Our target is a CpXC domain-containing protein from Formosa maritima, possibly just one domain of it, and our binder is a nanobody.

Here is the target: MVKKRITKLETMSKSIIIDFTCPICNNSEKMILFTSVTAPKSQNLKEKLLNNELNMFNCTTCKSSCKIEVPILYHDINKQFAIWYSMNKSFVPAPPLNRHYLFNAKVVNDLQILKMEILLLENQILTIENKPKDEL

And here is the starting nanobody: QVQLQESGGGLVQPGGSLRLSCAASGSIFSFNLMGWYRQTPGNQRELVATITTSGSTLYADSLKGRFTISRENAENTVYLQMNSLKPEDTAIYYCKYQYIGRGGSTPGYWGQGTQVTVSS

Computed backbone of the complex, before any changes:
């Protein structure tokens, strides 16, 4: 079956480099901003996301910190589910991905709900994968 | 290509209150940081308060407790409620909109400024 054809780029968490202007001192500096977290390969990024540590700007000039609250796609390649996490309650994903499992990605606005949804989906898919297909 | 419309400034007596508003229009992005800065003649603009799309706020230490920033995301409007105003709050107040654009640019846009004068 050809459904397992995944490029290495598709298994990686996605990021961009931004020039962010510190709201305190107005200095600008580059930082890496993640826009997706892809499991299972990016376990460290998953941990940062769920501990509310991902995309933290730390100003090297004035030492202030602020969190960059961009939408993040949590994507489990192996279990084939995805969840959008956005603290902006008005977030609507771009017109979509209607043709594959990313179409079904719900949007959650709360980190505890994100944790719960990830655990529920991991458990549901694990239960299905352990069930023999010949049993009816 | 964001336009900012500020309002709410004016003359007020010491101890009075004002509410500034700033509406952003044009290309609105999912992450944006809106805020208020103020400037007196001969000085650089200084932070008053900022607020993220999720409602996380940051205040200049000296103003915490007297000023409250809030926002209405459906209209991309930010408000600054200023209470217990003092003559030293006299300044031009500027709205700022910063966002993360495609390709990683983070442009900042400034409003034209609205004058707040606190005088008996």
């Amino acid at each position: 079956m050809v459904k397992k054809r995944i490029t290495k780029l598709e298994t990686m968490s996605k990021s961009i480099i931004i020039d962010f202007t510190c709201p305190i001192c107005n200095n600008s500096e580059k930082m890496i901003l993640f826009t997706s977290v892809t499991a299972p390969k990016s376990q460290n990024l998953k941990e940062k996301l769920l501990n509310n540590e991902l995309n933290m700007f730390n100003c090297t000039t004035c030492k202030s910190s602020c969190k960059i609250e961009v939408p993040i796609l949590y994507h489990d390649i192996n279990k084939q589910f995805a969840i959008w996490y956005s603290m902006n309650k008005s977030f609507v994903p771009a017109p979509p991905l209607n043709r594959h499992y990313l179409f079904n990605a719900k949007v959650v606005n709360d980190l505890q709900i994100l944790k719960m949804e990830i655990l529920l989906l991991e458990n549901q898919i694990l239960t299905i994968e352990n069930k023999p297909k010949d049993e009816l | 290509q964001v336009q900012l419309q500020e309002s709410g400034g004016g003359l007020v007596q010491p101890g009075g209150s004002l509410r500034l508003s700033c509406a952003a229009s044009g290309s609105i992005f999912s992450f944006n940081l809106m805020g208020w800065y103020r400037q007196t003649p001969g000085n650089q603009r200084e932070l008053v308060a900022t607020i993220t799309t999720s409602g996380s706020t940051l205040y200049a230490d000296s103003l915490k407790g007297r000023f409250t920033i809030s926002r209405e995301n459906a209209e991309n409007t930010v408000y600054l409620q200023m209470n217990s105003l003092k003559p030293e709050d006299t300044a031009i107040y500027y709205c700022k909109y910063q966002y993360i654009g495609r390709g990683g640019s983070t442009p900042g846009y400034w409003g034209q400024g609205t004058q707040v004068t606190v005088s008996s």

We number residues sequentially along each chain, without an antibody scheme. The site takes in the target's strand from Ile16 to Cys22, the loop residues Pro23 and Ile24, a stretch from Cys66 to Pro71, and Met87 and Asn88. It offers hydrophobic side chains, accessible backbone and the acidic Glu69. At the start, the nanobody's CDR2 gathers around Glu69, CDR3 follows the strand, and CDR1 reaches both Pro23 and Val70.

All structures and binding effects here are computed predictions, with no laboratory measurement behind them.

## Mutant 1: S56Y

We begin in CDR2 with S56Y, replacing a serine that hydrogen-bonds to the target's Glu69. Computed binding goes down. The mutant cannot be placed reliably, so we can only suspect that, in this setting, the ring fails to make up for serine's bond. We keep the starting design.

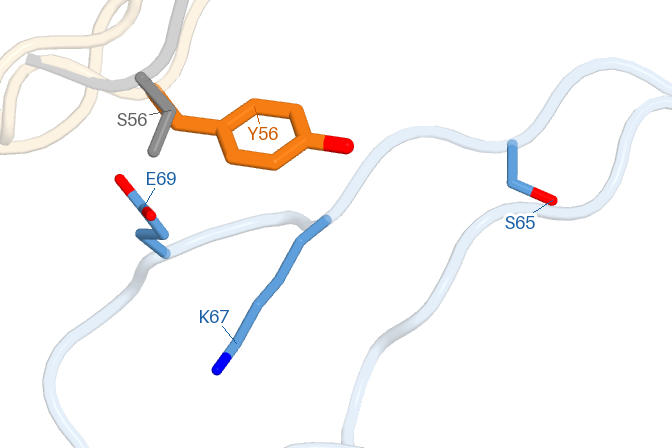
S56Y, with the old side chain in gray, the new one in orange, and target residues Ser65, Lys67 and Glu69 in blue. Dashes in these pictures mark polar contacts in a single prediction; some don't hold up in repeat predictions, and the text doesn't count them.

## Mutant 2: F31K

In CDR1, F31K replaces a phenylalanine lying against the target's Ile68, Glu69 and Val70. The swap is expected to reduce affinity, and we drop it. No dependable pose emerges, but a charged lysine is probably a poor substitute on a largely hydrophobic patch, even with a glutamate nearby.

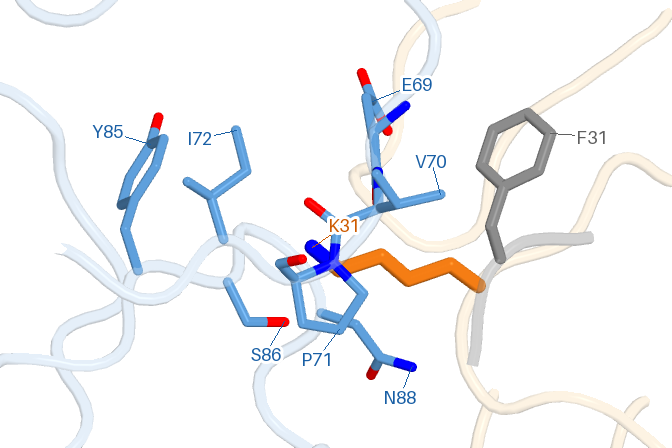
F31K laid onto the earlier design's pose, near target residues Glu69, Val70, Pro71 and Asn88.

## Mutant 3: L33Y

Two residues along, L33Y changes a leucine that rests on the target's Pro23. Computed binding goes up, and this becomes the running best. The tyrosine meets the target's Phe20, suggesting that its longer, aromatic side chain reaches a partner leucine misses.

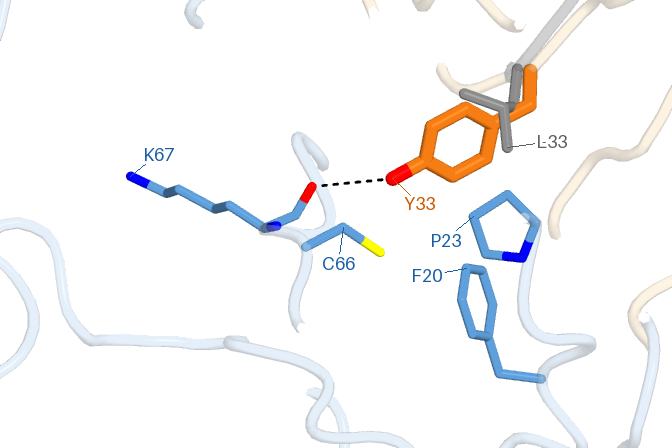
L33Y beside target residues Phe20, Pro23, Cys66 and Lys67.

## Mutant 4: S56Y

Now S56Y is made with Tyr33 in place, while the binder's Ser56 still hydrogen-bonds to the target's Glu69. Computed binding falls, so serine stays. The pose is again too uncertain to interpret, and we learn only that Tyr33 does not rescue this swap.

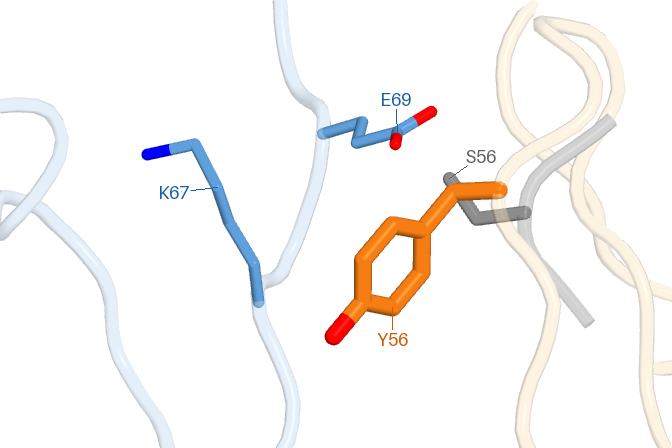
S56Y with target residues Lys67 and Glu69.

## Mutant 5: T52Q

Consider T52Q in CDR2, where threonine both touches the target's Glu69 and hydrogen-bonds to it. This is expected to enhance affinity greatly, and the running best becomes L33Y/T52Q.

Gln52 still leans on Glu69, and it hydrogen-bonds to the target backbone at Lys67 and Glu69. Its longer reach and its amide, both donor and acceptor, probably let it anchor this stretch. Other contacts rearrange too. The binder's Ile100 trades the target's Ile18 for Ile68, its Ser54 settles against Glu69 and its Arg102 against Ile16, while its Ser30 and Thr106 lose hydrogen bonds.

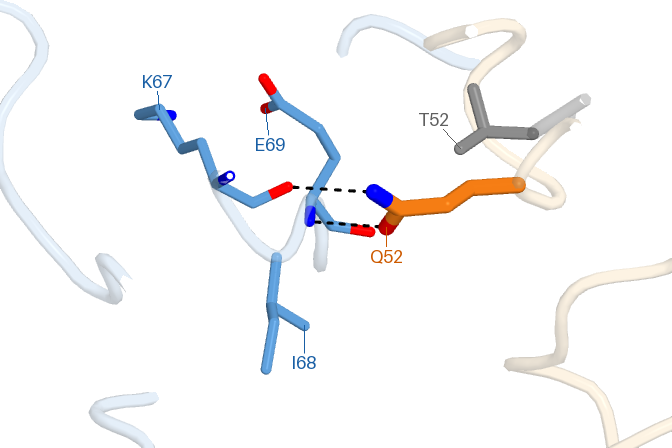
T52Q alongside target residues Lys67, Ile68 and Glu69.

## Mutant 6: I100K

Over in CDR3, I100K replaces an isoleucine nestled against the target's Phe20 and Ile68. Computed binding drops steeply, and we keep isoleucine. We have no trustworthy pose, though burying a charge between two hydrophobic residues is a likely cost.

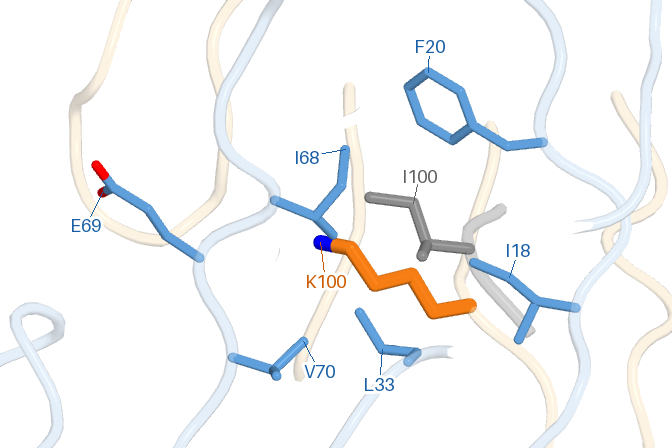
I100K among target residues Ile18, Phe20, Leu33 and Ile68.

## Mutant 7: L58P

With L58P, we change a CDR2 leucine that covers the target's Pro23 and Ile24. The expected effect is reduced affinity, so leucine remains. Proline touches the target's Cys66 instead, and amid several shifts in CDR3, the binder's Lys96 loses its hydrogen bond to Asn26. Proline's rigid backbone may disturb the fit beyond its own position.

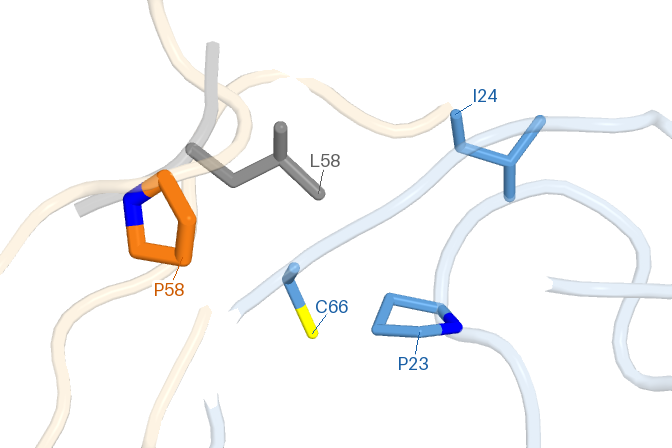
L58P near target residues Pro23, Ile24 and Cys66.

## Mutant 8: T53P

What about T53P, at a CDR2 threonine that only grazes the target's Asn88? Computed binding is essentially unchanged, and the running best stands. Proline sits more closely against Asn88, while gains and losses elsewhere appear to cancel.

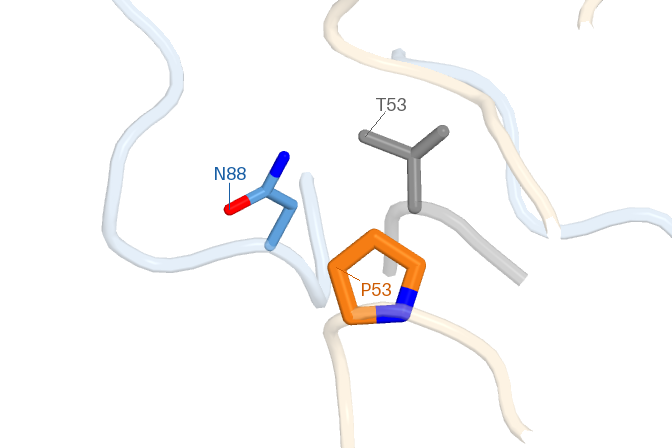
T53P next to target residue Asn88.

## Mutant 9: I100G

I100G removes the CDR3 side chain that contacts the target's Phe20 and Ile68. Computed binding goes down sharply, and we discard the swap. Glycine merely brushes the target's Ile18 and Asp19, and the binder's Arg102 leaves Ile16. Together with the lysine result, this suggests that position 100 needs hydrophobic bulk.

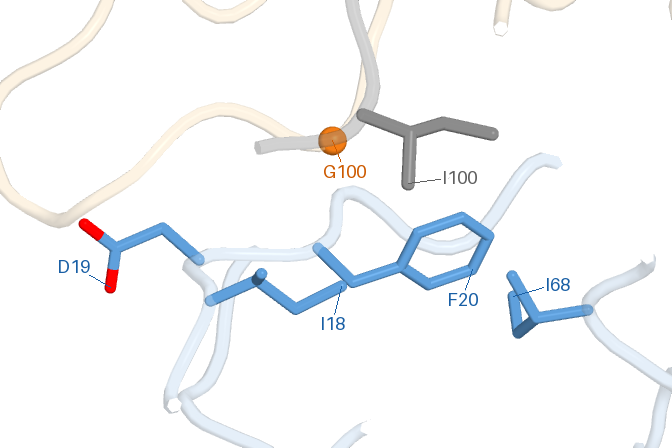
I100G with target residues Ile18, Asp19, Phe20 and Ile68.

## Mutant 10: Q52Y

Next, Q52Y replaces the glutamine bonded to the target backbone at Lys67 and Glu69. It is expected to reduce affinity, so glutamine stays. Tyrosine keeps the Lys67 bond and still touches Glu69, but the Glu69 backbone bond is gone, which plausibly accounts for the decline.

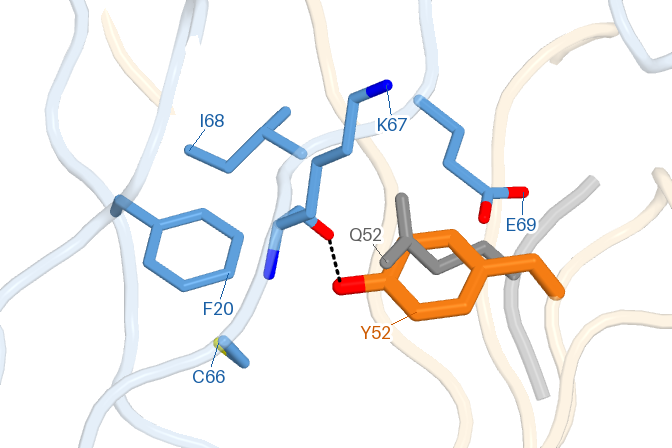
Q52Y beside the target's Phe20 and Cys66 through Glu69.

## Mutant 11: Y33R

Y33R takes us back to CDR1, where the tyrosine by now contacts the target's Phe20 and Pro23 and hydrogen-bonds to the backbone of Thr21. The result is a large fall in computed binding, and we retain tyrosine. Arginine holds only the Pro23 contact. Length alone apparently cannot replace an aromatic ring with a well-placed hydroxyl.

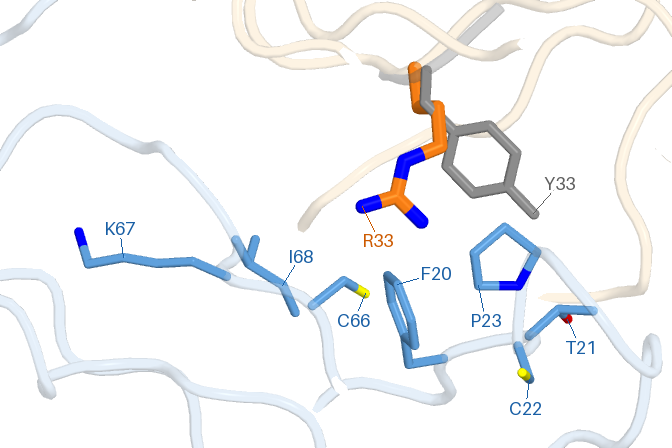
Y33R with target residues Phe20, Thr21, Cys22 and Pro23.

## Mutant 12: S54N

In CDR2, S54N enlarges a serine sitting against the target's Glu69 and Met87. Computed binding goes down, and the swap is left behind. Asparagine touches the same two residues, so the contacts don't explain the loss.

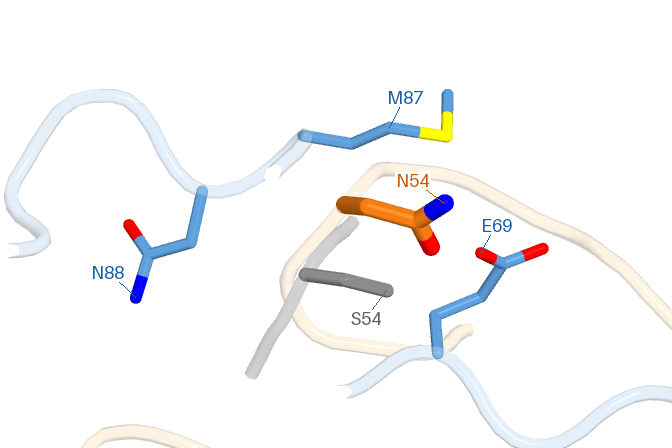
S54N near target residues Glu69, Met87 and Asn88.

## Mutant 13: R102H

R102H changes the CDR3 arginine that lies on the target's Ile16. Predicted affinity holds about level, and we carry on with arginine. Histidine reaches Ile16 too, so this contact seems not to depend on arginine's charge.

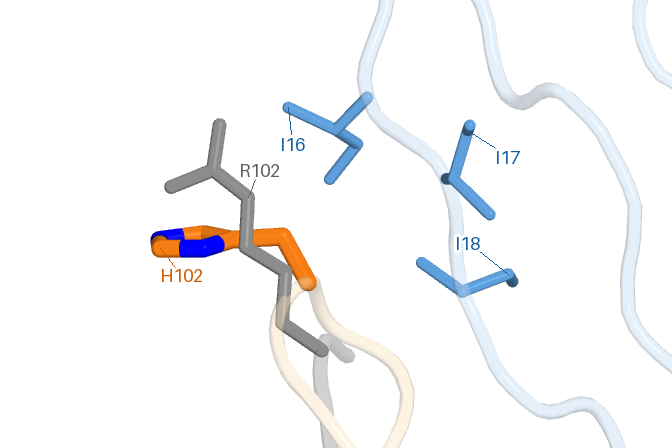
R102H alongside target residues Ile16, Ile17 and Ile18.

## Mutant 14: Q52K

Q52K puts a positive charge where glutamine bonds to the backbone of the target's Lys67 and Glu69. This swap is expected to reduce affinity severely, and we set it aside. Lysine keeps the Lys67 bond and forms a salt bridge with Glu69, but loses the second backbone bond. The pose shifts, separating the binder's Phe31 from Val70 and its Ile100 from Ile68. The charge pair seems unable to repay those losses.

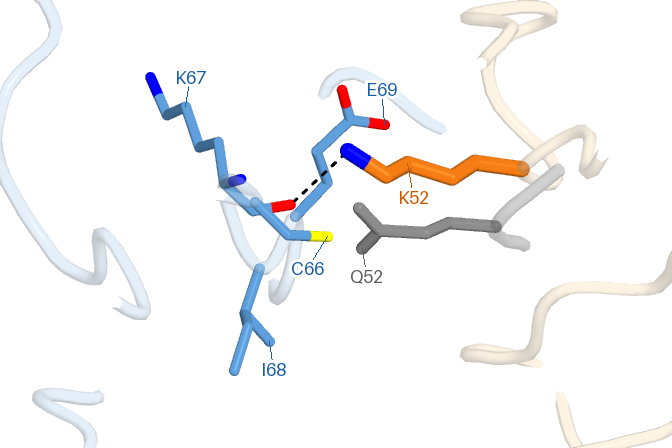
Q52K with target residues Cys66, Lys67, Ile68 and Glu69.

## Mutant 15: L58I

L58I moves the branch point of the side chain that contacts the target's Pro23 and Ile24. Computed binding hardly moves, so the running best keeps leucine. Isoleucine switches to the target's Cys66, just as proline does. That switch alone is therefore unlikely to explain proline's penalty.

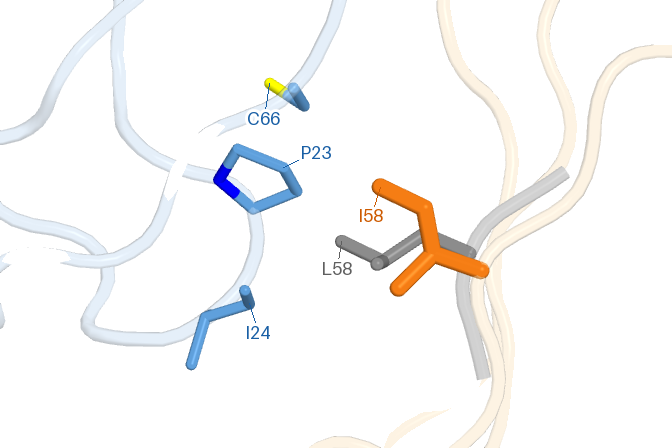
L58I beside target residues Pro23, Ile24 and Cys66.

## Mutant 16: Q52M

In Q52M, a side chain of similar length replaces the glutamine bonded to the target's Lys67 and Glu69. Computed binding goes down a long way, and glutamine is kept. Methionine still touches Glu69 but makes neither backbone bond, which points to the amide as the important feature.

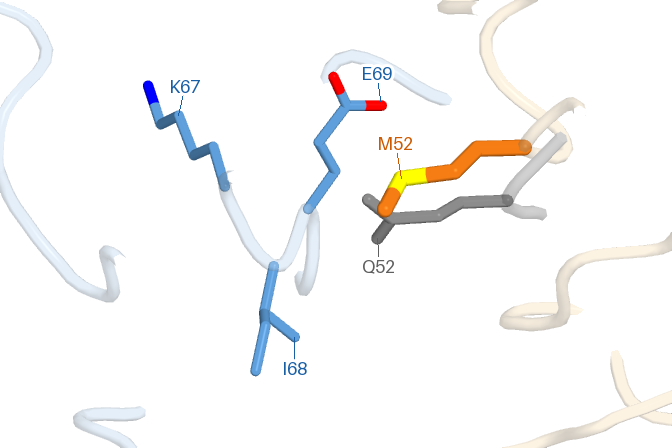
Q52M near target residues Lys67, Ile68 and Glu69.

## Mutant 17: S56Y

Here S56Y is made on L33Y/T52Q, where the binder's Ser56 has only a glancing contact with the target's Glu69. Computed binding goes up, giving us a new running best. Tyrosine lies across the target's Cys66, Lys67 and Glu69 and hydrogen-bonds to the Lys67 backbone. The binder's Gln52 gives up its close fit against Glu69 but keeps both backbone bonds.

Only T52Q separates this from mutant 4, so the value of the swap depends on position 52. Perhaps, with glutamine there, serine has little left to lose and the ring is better positioned.

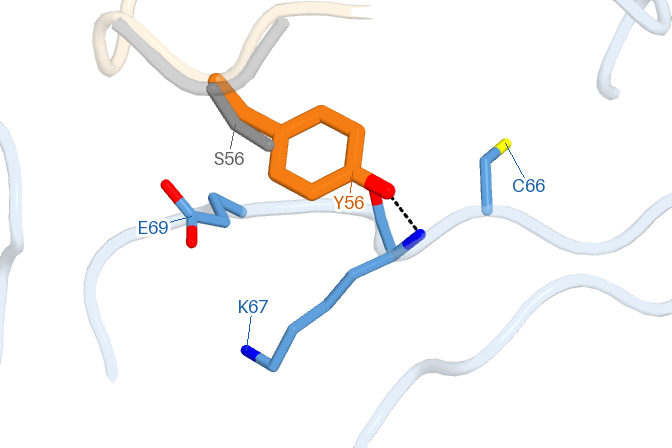
S56Y alongside target residues Cys66, Lys67 and Glu69.

## What the target asks of a binder

Our overall best is L33Y/T52Q/S56Y, with a confidently modelled interface and computed binding far above that of the start.

Here is its sequence: QVQLQESGGGLVQPGGSLRLSCAASGSIFSFNYMGWYRQTPGNQRELVATIQTSGYTLYADSLKGRFTISRENAENTVYLQMNSLKPEDTAIYYCKYQYIGRGGSTPGYWGQGTQVTVSS

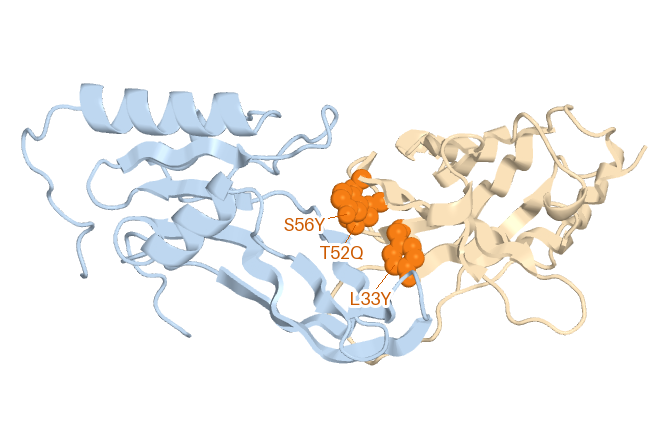
The whole final complex, with the target in pale blue, the binder in pale orange and the L33Y/T52Q/S56Y side chains as orange spheres.

So what do the predictions favor? First, hydrogen bonds to the target's backbone. Glutamine at binder position 52 reaches both Lys67 and Glu69, and outperforms threonine, tyrosine, lysine and methionine. Tyrosine at 56 adds surface contact and another backbone bond, but helps only with Gln52 present.

Second, they favor covering the target's hydrophobic residues: tyrosine at binder position 33 for Phe20 and Pro23, isoleucine at 100 for Phe20 and Ile68, and phenylalanine at 31 for Val70 and Pro71. There is more latitude at 53, 58 and 102, which accept proline, isoleucine and histidine respectively.

They argue against positive charges at 31, 33, 52 and 100, glycine at 100, proline at 58 and asparagine at 54. And they suggest revisiting a rejected swap once a neighboring residue has changed.